A nanobody against a Halobacillus G39P domain protein

The starting design is a 123-residue nanobody that sits with its CDR2 and CDR3 loops against a largely acidic, helical face of its target, a Halobacillus protein containing a replicative helicase inhibitor G39P N-terminal domain. All structures and binding effects here are predicted by computer, not measured in a laboratory.

Target: MKREEAIEVLETISELYPQKFDITERVANMLIPKLLEMDYRGVMAKLSDFAVRSPFPPTIGEIAVYQPEENHHLEQMKVWEAEAAEVSDEIRQRFMDKLRSLAEEKSDES

Starting nanobody: QVQLQESGGGLVQAGGSLRLSCAASGQTSSLSSMGWFRQAPGKEREFVALILFRIRTSYYADSVQGRFTISRDNAETTVYLQMNSLKPEDTAVYYCAARALGFSTEPEGFDYWGQGTQVTVSS

Structure prediction before any mutation:
Amino acid sequence: MKREEAIEVLETISELYPQKFDITERVANMLIPKLLEMDYRGVMAKLSDFAVRSPFPPTIGEIAVYQPEENHHLEQMKVWEAEAAEVSDEIRQRFMDKLRSLAEEKSDES
Amino acid sequence: QVQLQESGGGLVQAGGSLRLSCAASGQTSSLSSMGWFRQAPGKEREFVALILFRIRTSYYADSVQGRFTISRDNAETTVYLQMNSLKPEDTAVYYCAARALGFSTEPEGFDYWGQGTQVTVSS
């Protein structure tokens, strides 16, 4: 994934788990290079699924997704890349809006 | 309600340095990030630098990478922009901005704005 996307993943975790994911600049700089090796769409999907099941933030290993192995259909890979280029920006925006709504609900339930 | 006040703008010669400050007041504990935008005459407001409070990460526009440094005072809700190796094209009104939630480099994504401070870099 891109550096901007890696920053977004970390910020998204901090939004999902307010006051429970407070990391230093040193730790963020250690995590970002690892996220660059991962697939943004896959990580965000895993993070979404994790967030509905756990009140505690994940480790990076728990949301890690790498690009598919080469033994997948090449046409399927090309389709996913095209969809990811257009749909991942849209999905990211919708995910941020949904997370914002969830954060507001948690505040009101106290 | 968050209020932002910029300071430190002025006139400087090319190759010089300048440090901008942005003091935040009000309900500042709700902020996720603060940053700097700039607007030159006849141009759109453009992203300069951002600091994220929860993950303590800085992000820069390509045009200022390596020359500008954003930082935060841990004891205060004050953000600084250290501008080194200034060029005439850095001449603009610099705006402090703050965001309550998420990550964005687009002006539309920011909830609070300062009034701006003029930076002029002479050749």

Numbering runs sequentially along each chain, not by an antibody scheme. CDR2 lies across the target's helix from Glu4 to Ser14 and reaches the stretch from Asp22 to Glu25, while CDR3 meets the same helix between Ile7 and Glu15. Each mutant carries one nanobody substitution and is compared with the working design, the best so far.

1. What does serine in place of Arg56 do? This CDR2 arginine forms a salt bridge with the target's Asp22 and rests against Thr24 and Glu25. The substitution is expected to hurt. The mutant has no reliable pose, perhaps because the interface as it stands depends on that charge pair.

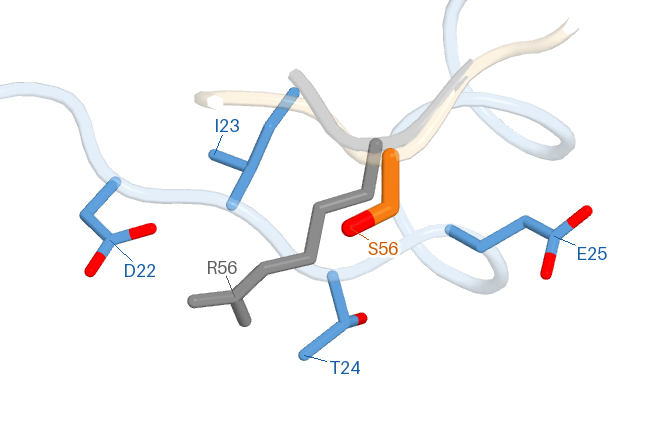
Serine (orange) in place of Arg56 (gray), laid onto the earlier pose, with the target's Asp22, Ile23, Thr24 and Glu25 in blue. These views use one predicted model apiece and draw its polar contacts as dashes; some don't hold up in repeat predictions, and the text doesn't count them.

2. How does tryptophan fare in place of Thr57, a CDR2 residue that touches the target's Ile7? It is expected to hurt. No dependable binding position emerges, and the large indole ring is probably too much for the space beside Ile7.

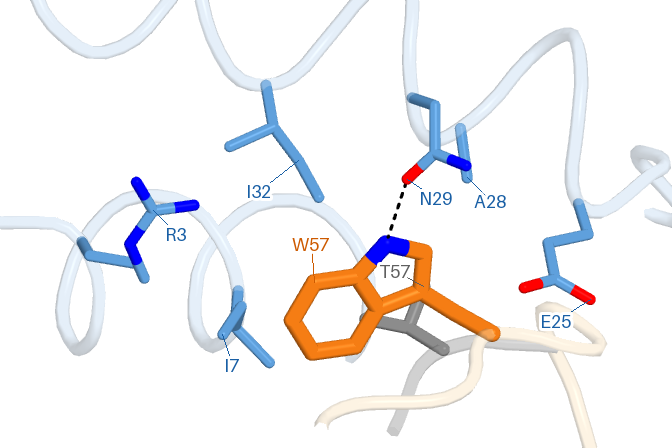
Tryptophan in place of Thr57, with the target's Arg3, Ile7, Glu25, Ala28, Asn29 and Ile32.

3. In CDR3, Phe103 lies against the target's Ile7, Glu8 and Glu11. What follows from valine in its place? This mutant is expected to hurt binding, and its placement is uncertain. Valine is also hydrophobic, but likely too short to cover the stretch of helix that the ring spans.

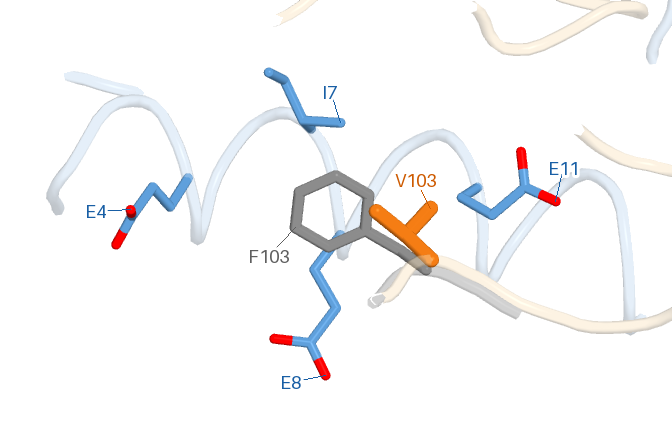
Valine in place of Phe103, laid onto the earlier pose, with the target's Glu4, Ile7, Glu8 and Glu11.

4. What about tyrosine in place of Arg56, the salt-bridge partner of the target's Asp22? The change is expected to hurt, and again no pose can be trusted. Tyrosine supplies bulk without positive charge, so it plausibly gives up the bridge and offers nothing suitable in return.

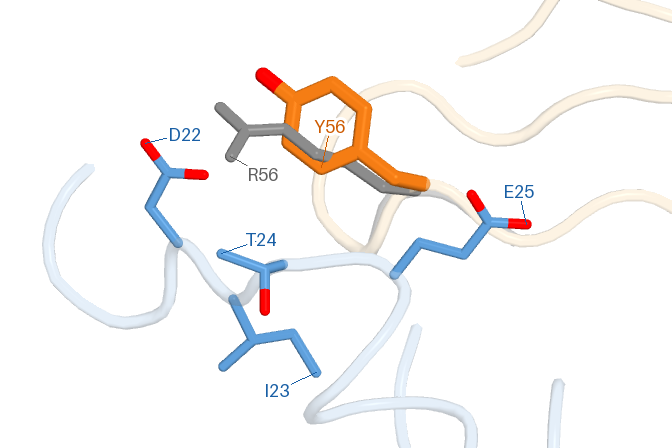
Tyrosine in place of Arg56, laid onto the earlier pose, with the target's Asp22, Ile23, Thr24 and Glu25.

5. What happens with valine in place of Thr57, next to the target's Ile7? The substitution is expected to help, and it enters the working design. Valine keeps Ile7 and adds the target's Ile32, although the nanobody's Arg56 loses touch with Thr24. Trading a hydroxyl for a methyl preserves the branched shape and probably suits these nonpolar neighbors better.

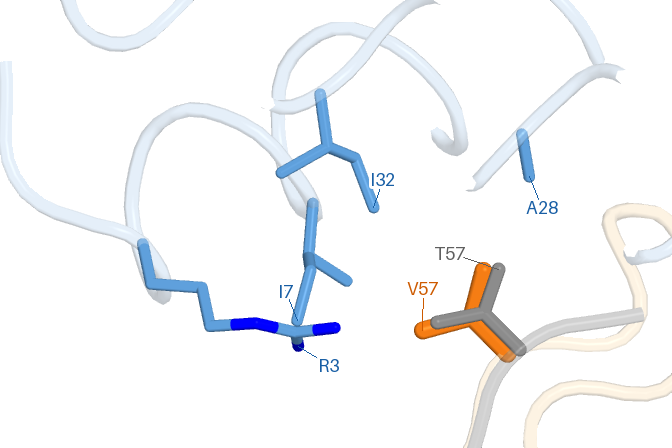
Valine in place of Thr57, with the target's Arg3, Ile7, Ala28 and Ile32.

6. Tyr59 in CDR2 now rests on the target's Glu4 and Ile7. How does histidine do in its place? It is expected to help greatly and is carried forward. Histidine retains those contacts and hydrogen-bonds to the target's Arg3 and Glu4. Its smaller ring, with nitrogens able to donate or accept, seems to put polar atoms where this end of the helix can use them.

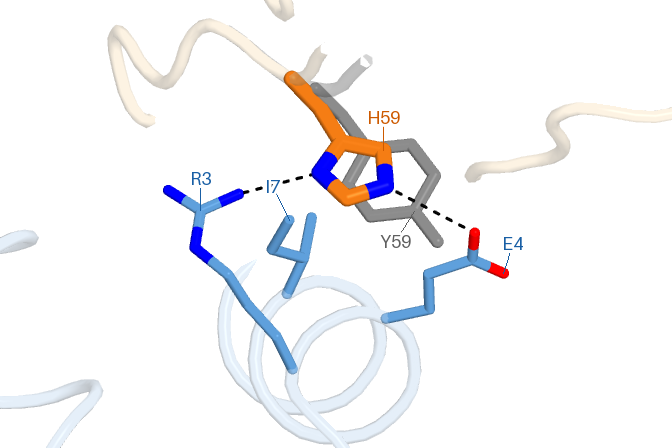
Histidine in place of Tyr59, with the target's Arg3, Glu4 and Ile7.

7. What is the effect of aspartate in place of Gly109, a CDR3 residue with no lasting target contact? Little difference is expected, so the working design keeps glycine. Aspartate makes no lasting contact either, and its charge is presumably too distant from the acidic surface to matter.

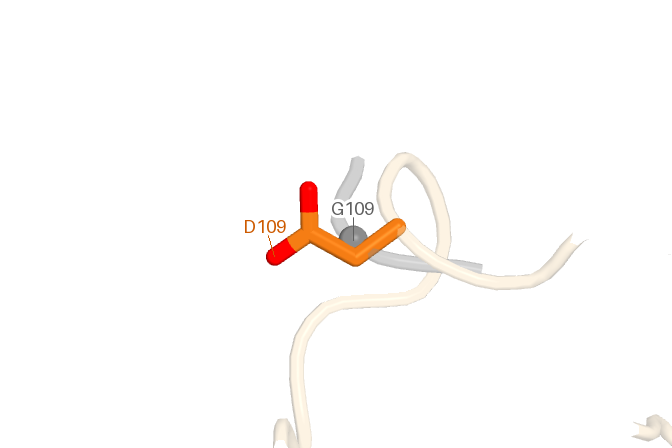
Aspartate in place of Gly109, with no target residue near enough to draw.

8. Leu101 in CDR3 leans on the target's Glu15. What does methionine in its place bring? Predicted binding is about the same, and leucine stays. Methionine only grazes Glu15, which suggests that this side-chain contact contributes little.

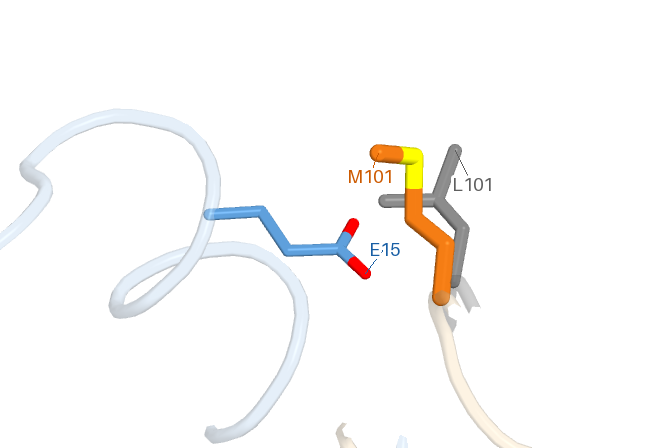
Methionine in place of Leu101, with the target's Glu15.

9. How does asparagine fare in place of Thr105, a CDR3 residue that just brushes the target's Glu4? It is expected to hurt badly. Asparagine gains a hydrogen bond to Glu4, so the contacts do not explain the loss. Threonine may matter for the shape of the loop itself.

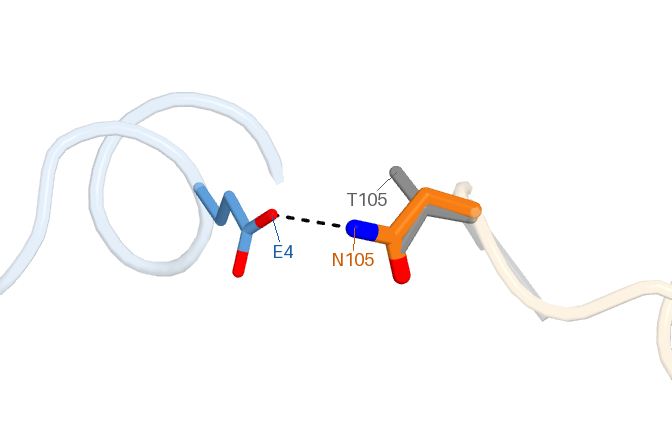
Asparagine in place of Thr105, with the old binder laid onto the new pose and the target's Glu4 drawn.

10. With Val57 and His59 present, what does serine in place of Arg56 do? The arginine bridges to the target's Asp22 and touches Thr24 and Glu25. This time the substitution is expected to help, and it joins the working design. Serine keeps Thr24 and Glu25 and hydrogen-bonds to the backbone of the target's Ile23. The nanobody's Arg54 leaves Ser14 and regains the backbone-to-backbone hydrogen bond with Ile23 seen at the start. The contrast with mutant 1 suggests that, once CDR2 is better anchored, a close backbone fit can outweigh the salt bridge.

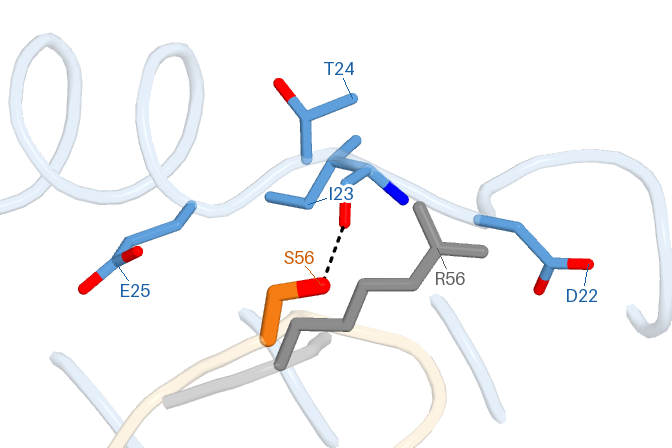
Serine in place of Arg56, with the target's Asp22, Ile23, Thr24 and Glu25.

11. Val57 sits against the target's Ile7 and Ile32. What comes of leucine in its place? The mutant is expected to hurt considerably. Leucine touches the same isoleucines, but the nanobody's Arg54 and Ser56 lose their hydrogen bonds to the Ile23 backbone, Ile55 leaves the target's Glu11, and Arg54 returns to Ser14. The longer side chain probably pushes CDR2 out of position, consistent with the result for tryptophan.

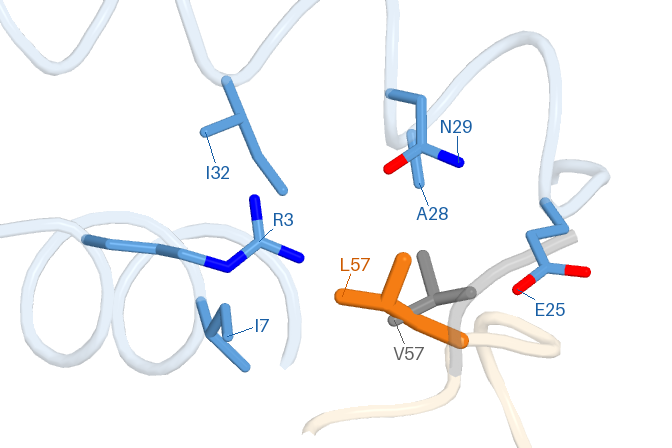
Leucine in place of Val57, with the target's Arg3, Ile7, Glu25, Ala28, Asn29 and Ile32.

12. What about isoleucine in place of Ser56, which bonds to the backbone of the target's Ile23 and touches Thr24 and Glu25? It is expected to hurt a great deal. Isoleucine contacts only Glu25, while the nanobody's Arg54 loses its bond to Ile23 and Leu52 loses the target's Glu11. With neither hydroxyl nor charge, this branched side chain likely keeps CDR2 from settling against the target's loop.

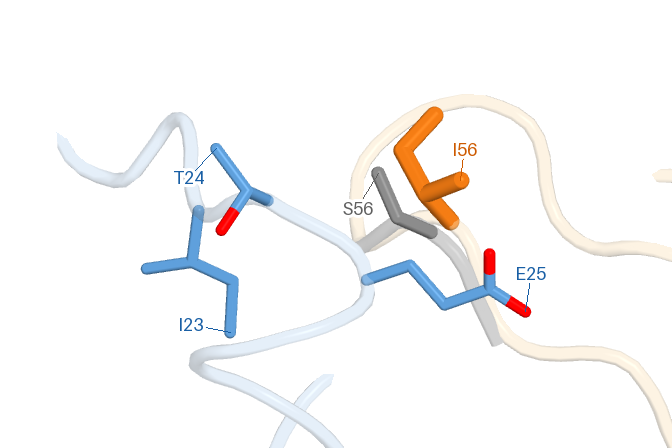
Isoleucine in place of Ser56, with the target's Ile23, Thr24 and Glu25.

13. What follows from proline in place of Thr105, at the fringe of the target's Glu4? This is expected to hurt severely. Proline has no persistent target contact, and the nanobody's Arg54 picks up Ser14. Such small changes hardly account for the outcome, though proline's constrained backbone could distort CDR3.

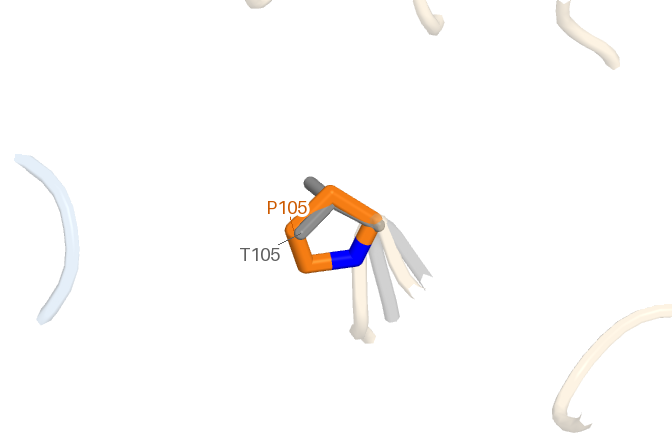
Proline in place of Thr105, with the old binder laid onto the new pose and no target residue near enough to draw.

14. His59 hydrogen-bonds to the target's Glu4 and lies against Glu4 and Ile7. How does serine do in its place? It is expected to hurt markedly, and the mutant cannot be placed with confidence. Serine is polar but probably too short to supply both the bond and the ring's packing.

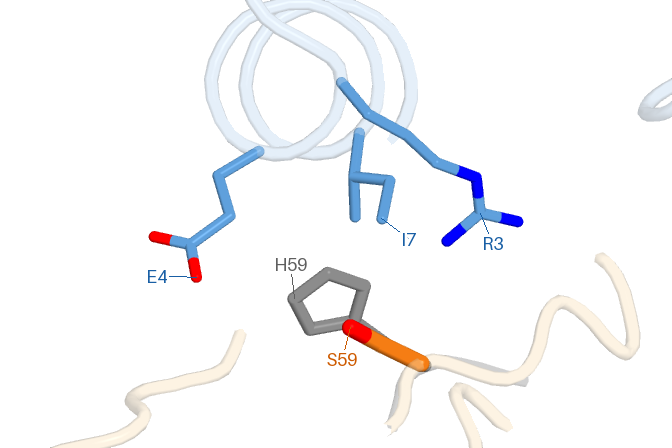
Serine in place of His59, laid onto the earlier pose, with the target's Arg3, Glu4 and Ile7.

15. What does methionine do in place of Gly102, whose backbone in CDR3 hydrogen-bonds to the target's Glu15? The substitution is expected to hurt substantially. Methionine preserves the bond and adds packing against Glu15, but the nanobody's Leu101 loses its own contact there. That exchange explains little; the loop may need glycine's flexibility or small size.

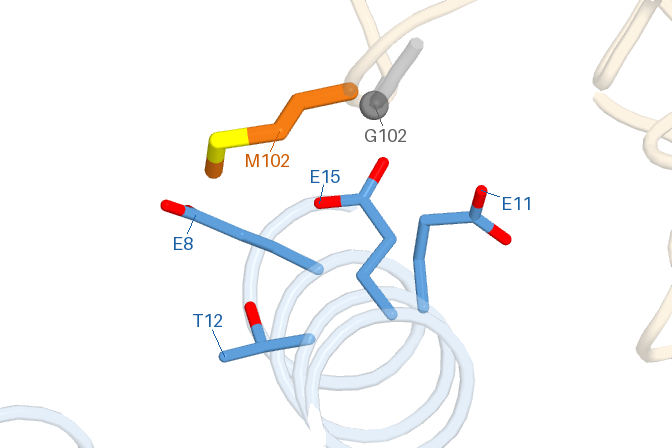
Methionine in place of Gly102, with the target's Glu8, Glu11, Thr12 and Glu15.

16. What happens with serine in place of Leu101, which rests on the target's Glu15? No real change is expected, and leucine is retained. Like methionine, serine scarcely reaches Glu15, so the position appears tolerant of quite different side chains.

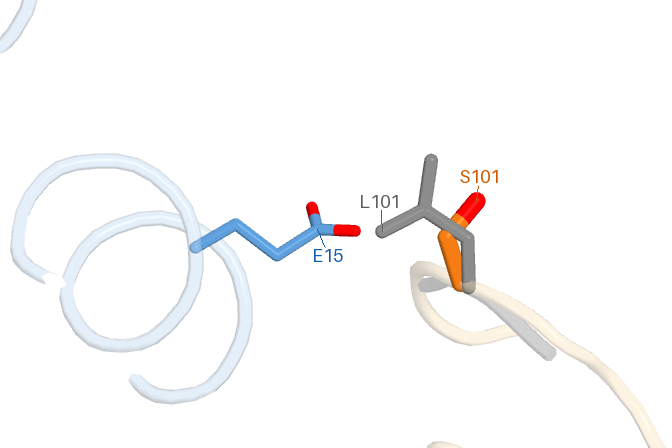
Serine in place of Leu101, with the target's Glu15.

The best design overall is mutant 10, carrying serine in place of Arg56, valine in place of Thr57 and histidine in place of Tyr59. It is predicted to bind far better than the starting design, with a confidently modelled interface.

Final nanobody: QVQLQESGGGLVQAGGSLRLSCAASGQTSSLSSMGWFRQAPGKEREFVALILFRISVSHYADSVQGRFTISRDNAETTVYLQMNSLKPEDTAVYYCAARALGFSTEPEGFDYWGQGTQVTVSS

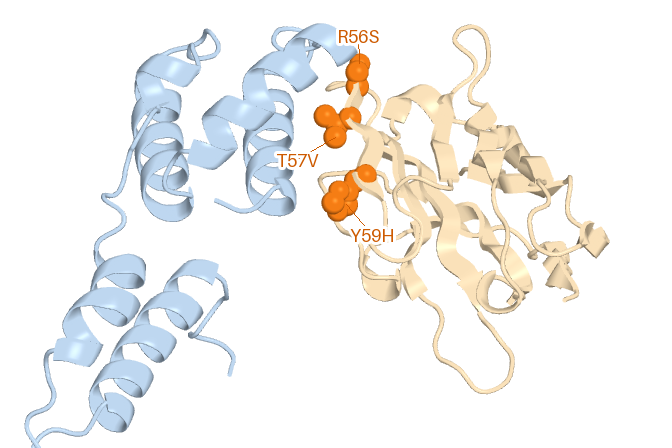
The whole final complex, with the target pale blue, the nanobody pale orange and the side chains that differ from the start as orange spheres.

The predictions favor a closely fitted CDR2. Nanobody position 57 wants compact, nonpolar valine against the target's Ile7 and Ile32, and position 59 wants histidine, bonding to Glu4 and covering Ile7. With those present, position 56 does best with serine, which joins the backbone of Arg54 in binding the target's Ile23 backbone. The nanobody's Leu52 and Ile55 add packing around the target's Leu10, Glu11, Phe21 and Ile23, and the Ser58 backbone bonds to Arg3, though these positions are untested.

In CDR3, the predictions favor phenylalanine at 103, spread over the target's Glu4, Ile7, Glu8 and Glu11, glycine at 102 beside Glu15, and threonine at 105. Positions 101 and 109 tolerate the substitutions tried. The changes to avoid are larger side chains at 57, bulky uncharged ones at 56, small ones at 59 or 103, and replacements for Gly102 or Thr105, even when they offer an extra contact.